Scientist: The site on Imm1, an immunity protein from Gammaproteobacteria, is mostly strands, mixing exposed backbone and hydrophobic patches with charges of both signs. How does a 71-residue minibinder cover the greasy parts while satisfying the polar ones?

The target sequence is: MNTILGGYILDADSVRQQLPAVFDPNYSTIMNVLSSLKEANGVIGLRCQPEPEAGPYELMLYSDDGNFLLMLNEFDEDGDSSVRSINKSGSDSSLISILGDLYSAKSITRDFQLVCSIFKAFAATGNVSELLMN

The starting binder is: EDADAEYFFSYRQFRLPPIDDRQKARLREAFRLLRRRGVPVRLFKLPDGYYVIRVDNPNFSEDDVIALLAR

Computed backbone of the complex, before any changes:
Amino acid sequence: MNTILGGYILDADSVRQQLPAVFDPNYSTIMNVLSSLKEANGVIGLRCQPEPEAGPYELMLYSDDGNFLLMLNEFDEDGDSSVRSINKSGSDSSLISILGDLYSAKSITRDFQLVCSIFKAFAATGNVSELLMN
Amino acid sequence: EDADAEYFFSYRQFRLPPIDDRQKARLREAFRLLRRRGVPVRLFKLPDGYYVIRVDNPNFSEDDVIALLAR
Repeated sequence: MNTILGGYILDADSVRQQLPAVFDPNYSTIMNVLSSLKEANGVIGLRCQPEPEAGPYELMLYSDDGNFLLMLNEFDEDGDSSVRSINKSGSDSSLISILGDLYSAKSITRDFQLVCSIFKAFAATGNVSELLMN
Repeated sequence: EDADAEYFFSYRQFRLPPIDDRQKARLREAFRLLRRRGVPVRLFKLPDGYYVIRVDNPNFSEDDVIALLAR
């Protein structure tokens, strides 16, 4: 499986600072790049290249003020994109702002180690356990 | 050369108000046509059922996408 890693960080003036694209990154590179969003706002993505005809093709991390939103983008049977996310059990219906948009708190984590584990799983297999993201 | 800006998942996205199947079909067709012309737009369905538009080019704003869709 071949992938591209990239994204951007937001500086103090909310100006995007592009990260260089890394083709077929190893785990160390992925973890190192992810660390740039541990305490900064921005976006990191890991995308299959070429994209598969169906199933998961891209894992995105959105970081805002220590809140991490993960989206696992996948092609459904109709070729449309749909998103799996972390889905915490419970009845918490609160909303959290991530980079200007509101998302369910159920889909958001503050656990950076979980973020790293999910990226490792996607990099290794092209997927993430449905127990973690559904 | 600065092709890096186009490959780094530097994008904008915005959440749509609720859309029905007819509106969804129109957006899919419009986005298909835009992608043929090199505009990197996609429509995503979130787990909560809302749709977002994502533009994978830092030089495209939400206003730019809206303007293209209005044509």

Colleague: All the structures and binding outcomes here are predictions, with no affinity measurement behind them. The binder starts with an N-terminal loop across target I4, R16 and A21, and its second strand paired with target S81 and V83. Each candidate is compared with the incumbent, the best design so far.

Scientist: Up, down or flat: predicted binding after A5→H?

Colleague: Flat. A5, in that loop, has no steady contact with the target, and histidine only grazes target F23. The starting design remains the incumbent.

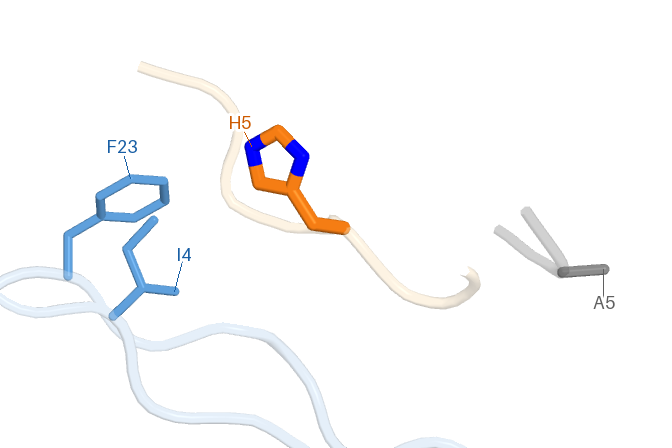
A5→H near target I4 and F23, with the old side chain gray, the new one orange and target residues blue. Dashes in these pictures mark polar contacts in a single prediction; only those that persist from model to model count as bonds in the text.

Scientist: How does modelled binding shift, if at all, with A5→L?

Colleague: It doesn't shift appreciably. Leucine does rest against target I4, a reasonable hydrophobic pairing, but a contact at this fringe seems worth little. Alanine stays.

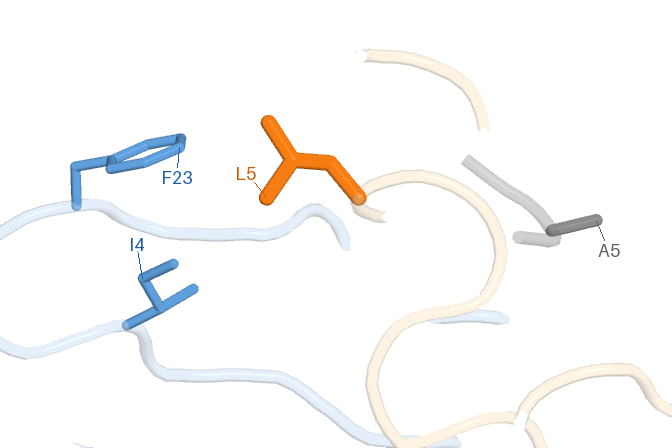
A5→L with target I4 and F23.

Scientist: Does L43→E tend to improve or spoil predicted binding?

Colleague: It tends to spoil it, and is dropped. L43, in the binder's second strand, only brushes target S81, and the mutant has no reliable bound structure. Leucine may support the binder's own fold in a way a charged group cannot, but the contacts don't settle that.

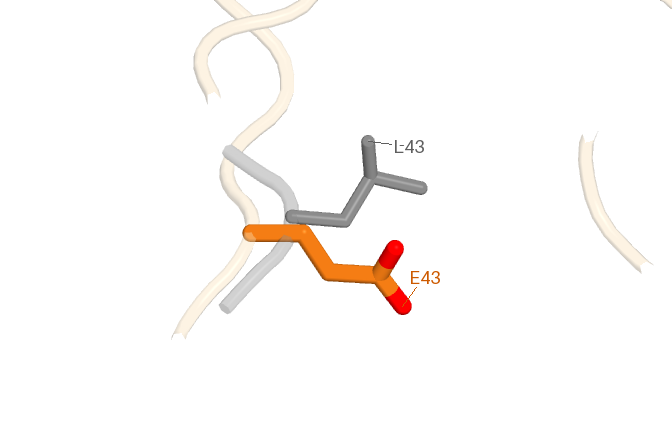
L43→E, with no target residue near enough to be drawn.

Scientist: Does R54→E with P58→W give better predicted affinity than the incumbent has?

Colleague: No, poorer, so neither is kept. R54, in the binder's third strand, forms a salt bridge with target E58, while P58, in a loop, just reaches target R16. The candidate cannot be placed with confidence. Glutamate facing target E58 could turn attraction into repulsion, though the bulky tryptophan may share the blame.

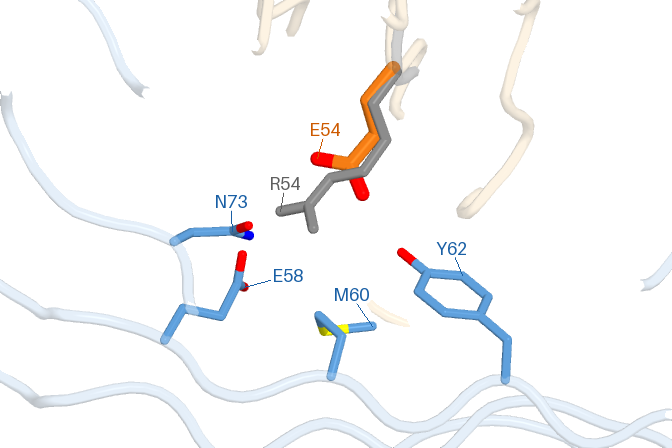
R54→E with target E58, M60, Y62 and N73.

Scientist: Would you expect R28→M to destabilise the complex?

Colleague: No, its stability likely stays the same. R28, on the binder's first helix, lies against target D80 and pairs with its charge; methionine hardly meets it. Binder R15 meanwhile gains a backbone hydrogen bond to target D101. The bridge may be dispensable because binder K24 also pairs with that aspartate. The incumbent stands.

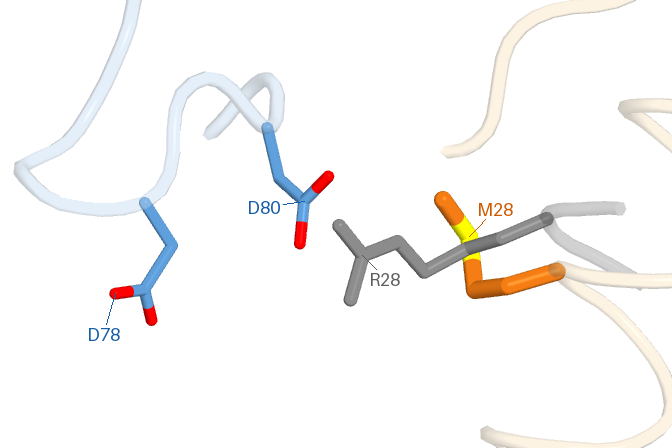
R28→M with target D78 and D80.

Scientist: Is computed binding up, down or flat after F8→M?

Colleague: Flat. In the binder's loop, F8 sits against target A21. Methionine leans on target I4 instead and makes a backbone hydrogen bond to target Q18, while binder R28 gains a salt bridge with target D78. It looks like an even trade, and is not carried forward.

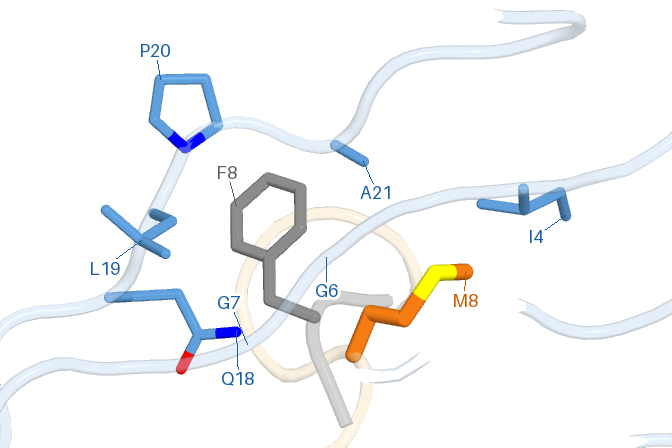
F8→M with target I4, Q18, A21 and their neighbours.

Scientist: Which way does predicted binding move with R42→F and K45→T together?

Colleague: Downward, so both are discarded. These are second-strand positions: R42 makes a salt bridge with target E51 and a hydrogen bond to target Y57, and K45 pairs its backbone with target S81 and V83. No trustworthy arrangement emerges for the candidate. Phenylalanine cannot replace arginine's polar bonds, whereas threonine could in principle keep the backbone pairing, but neither mutation is tested alone.

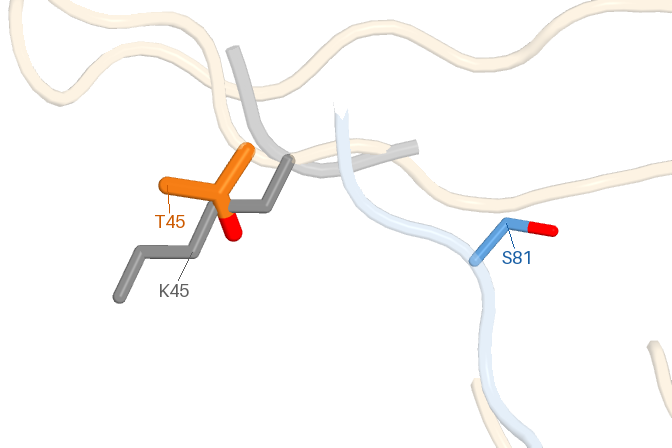
K45→T with target S81.

Scientist: Is F8→P predicted to help or harm binding?

Colleague: To help, and this becomes the incumbent. Proline contacts both target I4 and A21, where phenylalanine has only A21. Binder Y7 also settles against target L19 and P20, and binder F9 reaches target E58. Proline's ring restricts the backbone, so it may hold the loop in a shape that suits its neighbours, something flexible methionine would not do.

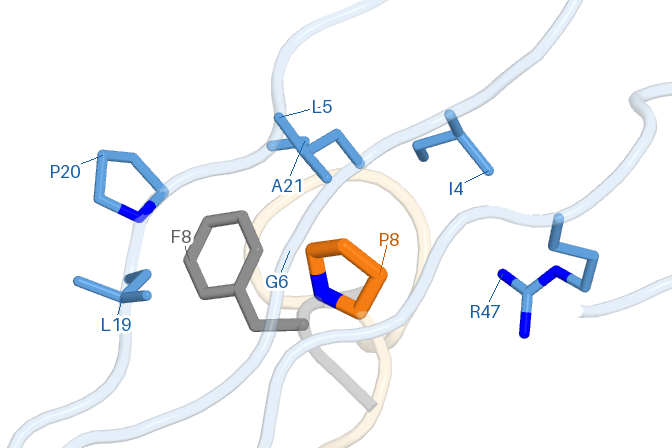
F8→P with target I4, L19, P20, A21 and nearby residues.

Scientist: Does R54→Q beat the new incumbent on predicted affinity?

Colleague: No, it is poorer, and arginine stays. Glutamine removes the like-charge encounter with target R47 but also the salt bridge with target E58. It hydrogen-bonds to target Y62, and binder Y11 picks up a hydrogen bond to target E58. Apparently those neutral bonds don't repay the lost charge pair.

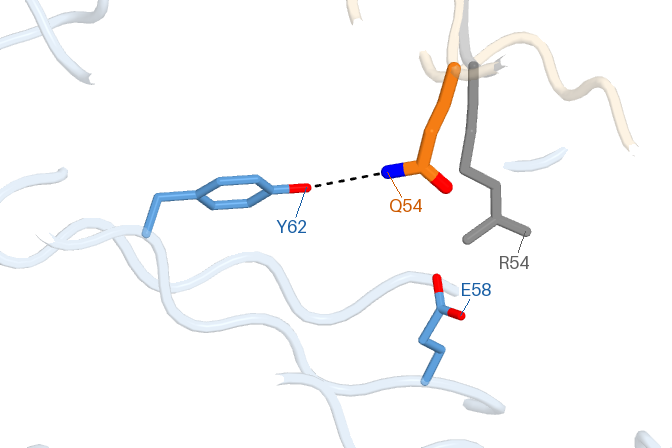
R54→Q with target E58 and Y62.

Scientist: Would you expect F9→I with R28→I to destabilise the complex?

Colleague: Yes, it is likely destabilised, and both are dropped. The ring of binder F9 spreads over target L5, G6, G7, G45, L46, R47, E58 and M60. Isoleucine keeps only G6 and G7, adding a backbone hydrogen bond to target Q18. Binder Y7 leaves target Q18, L19 and P20 for I4, and I28 cannot bridge to target D80. Since R28→M loses that bridge harmlessly, position 9 is the likelier cause, though it isn't isolated here.

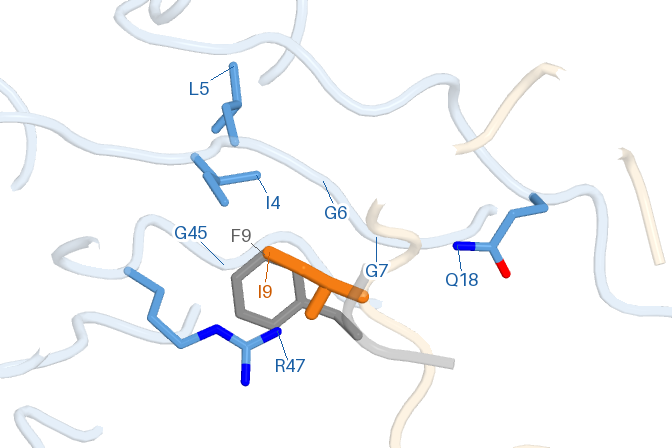
F9→I with target G6, G7, Q18, G45, R47 and nearby residues.

Scientist: Up, down or flat for R15→K in the predictions?

Colleague: Up, by a large margin, making it the incumbent. R15, in the binder's first strand, lies against target D101 and L102 and hydrogen-bonds to the L102 backbone. Lysine keeps that bond, adds a backbone hydrogen bond to target D101, and rests on target D101 and Y103. Its slimmer tip may fit better while retaining the charge, but such modest changes don't fully explain the size of the gain.

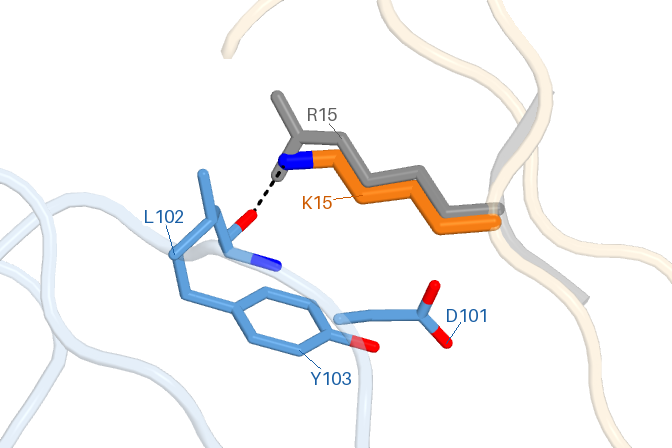
R15→K with target D101, L102 and Y103.

Scientist: How does modelled binding respond to F9→G?

Colleague: It shifts downward, so phenylalanine stays. All the ring's packing goes, leaving a backbone hydrogen bond to target Q18. The loop rearranges: binder E6 swaps its backbone bond from target A21 to R47, binder P8 takes up target G6 and G7, and binder Y7 loses target Q18 and L19. Lacking side chains, the target's glycines presumably leave a flat floor that a broad ring covers well.

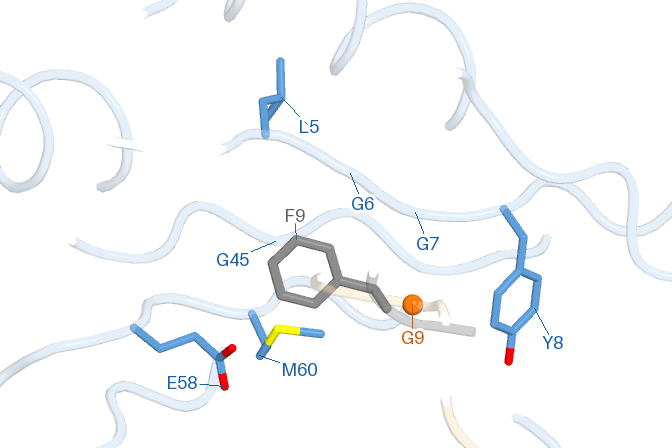
F9→G with target G6, G7, G45, E58, M60 and nearby residues.

Scientist: Do E6→D and E62→R together tend to improve or spoil computed binding?

Colleague: They tend to improve it, and both enter the incumbent. In the binder's loop, aspartate keeps glutamate's backbone pairing with target A21. On the binder's second helix, E62 has no lasting contact, whereas arginine forms a salt bridge with target D101. That charge pair is the more visible explanation, but the credit can't be divided.

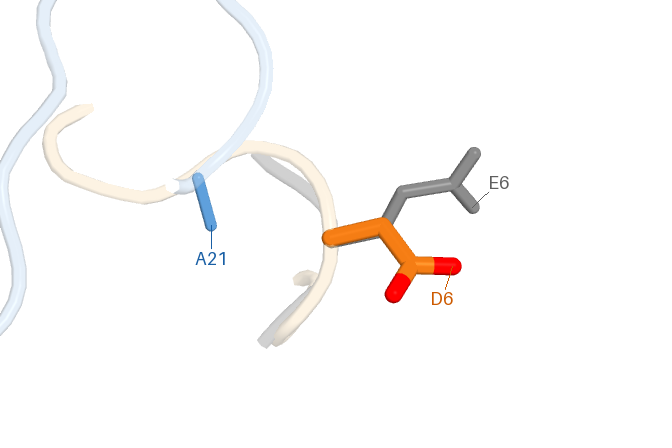
E6→D with target A21.

Scientist: Does Y7→N with F9→G give better predicted affinity than the incumbent?

Colleague: No, poorer, and neither is retained. Binder Y7 lies along target Q18, L19 and P20; asparagine instead hydrogen-bonds to the backbone of target G7 and L19. Glycine only skims the surface. Binder D6 loses its bond to target A21, and binder P8 slides from target I4 and A21 to G6 and G45. F9→G is already unfavorable alone, so asparagine's own effect is unclear.

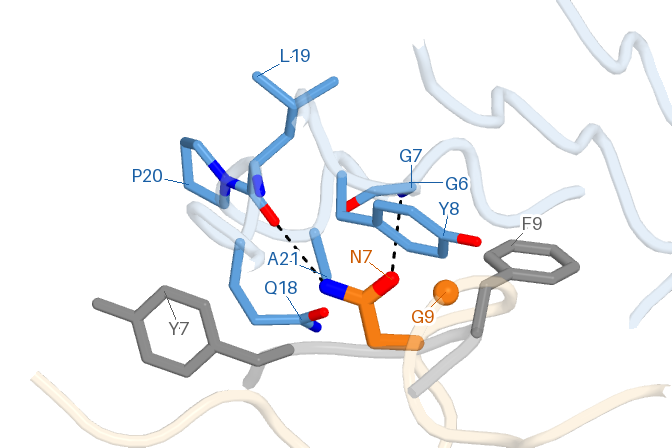
Y7→N and F9→G with target G6, G7, Q18, L19, P20 and nearby residues.

Scientist: With K15, D6 and R62 now in the binder, would you expect R54→Q to destabilise the complex?

Colleague: Yes, it is likely destabilised again, so R54 remains. The bridge to target E58 goes, and glutamine makes only glancing contact with target Y62 and N73. In both backgrounds, the attraction to target E58 seems to outweigh any repulsion from target R47.

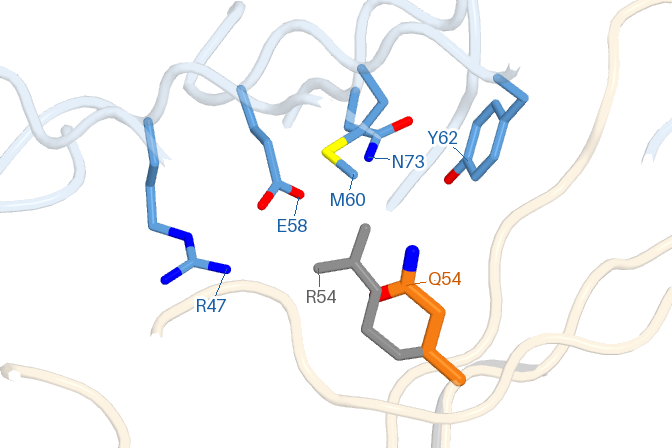
R54→Q with target R47, E58, M60, Y62 and N73.

Scientist: Up, down or flat: predicted binding after F44→L?

Colleague: Down, and the incumbent holds. In the binder's second strand, leucine meets the same target residues as phenylalanine: N73, S81 and V83. Binder F9, R42 and K45 even gain contacts with target L5, F75 and S82, respectively. The contacts don't explain the decline; perhaps the larger, flatter ring fills the space better.

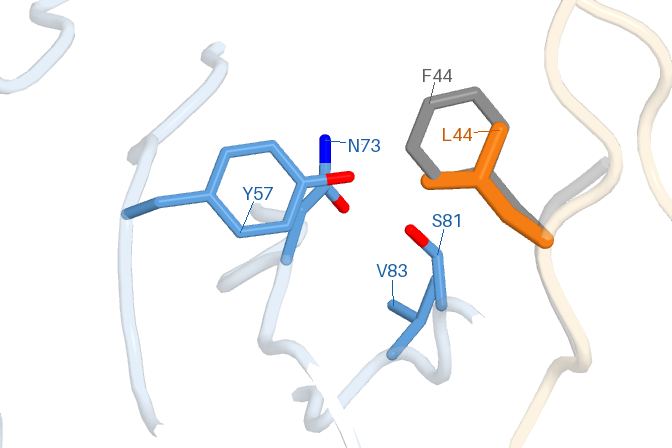
F44→L with target Y57, N73, S81 and V83.

Scientist: Which design is best overall?

Colleague: The one carrying E6→D, F8→P, R15→K and E62→R. It is predicted to bind far better than the starting design, with a confidently modelled interface.

Its sequence is: EDADADYPFSYRQFKLPPIDDRQKARLREAFRLLRRRGVPVRLFKLPDGYYVIRVDNPNFSRDDVIALLAR

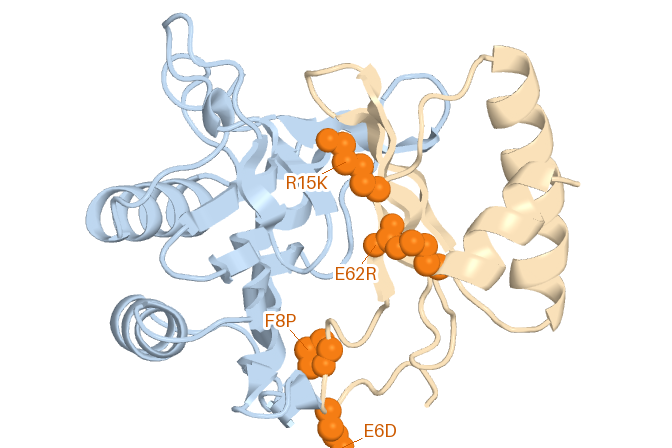
The whole final complex, with the target pale blue, the binder pale orange and side chains that differ from the start as orange spheres.

Scientist: So what does this target want from a binder?

Colleague: The predictions favor two aromatic anchors: binder F9 over target G6, G7, G45 and M60, and binder F44 against target N73, S81 and V83. They favor proline at binder position 8, beside target I4 and A21, and, most strongly among the gains, lysine at 15, against target D101 through Y103.

Binder R54 is best kept facing target E58. R62 opposite target D101 and R42 opposite target E51 fit the same preference for positive partners, though each is tested only alongside another mutation. The best design also keeps its second strand paired with target S81 and V83, and its L46 on target M71, V83 and Y103.

Binder positions 5 and 28 seem tolerant, with little to gain from the mutations tried. The predictions argue against shrinking either aromatic anchor, removing the positive charge at 54, or putting glutamate at 43.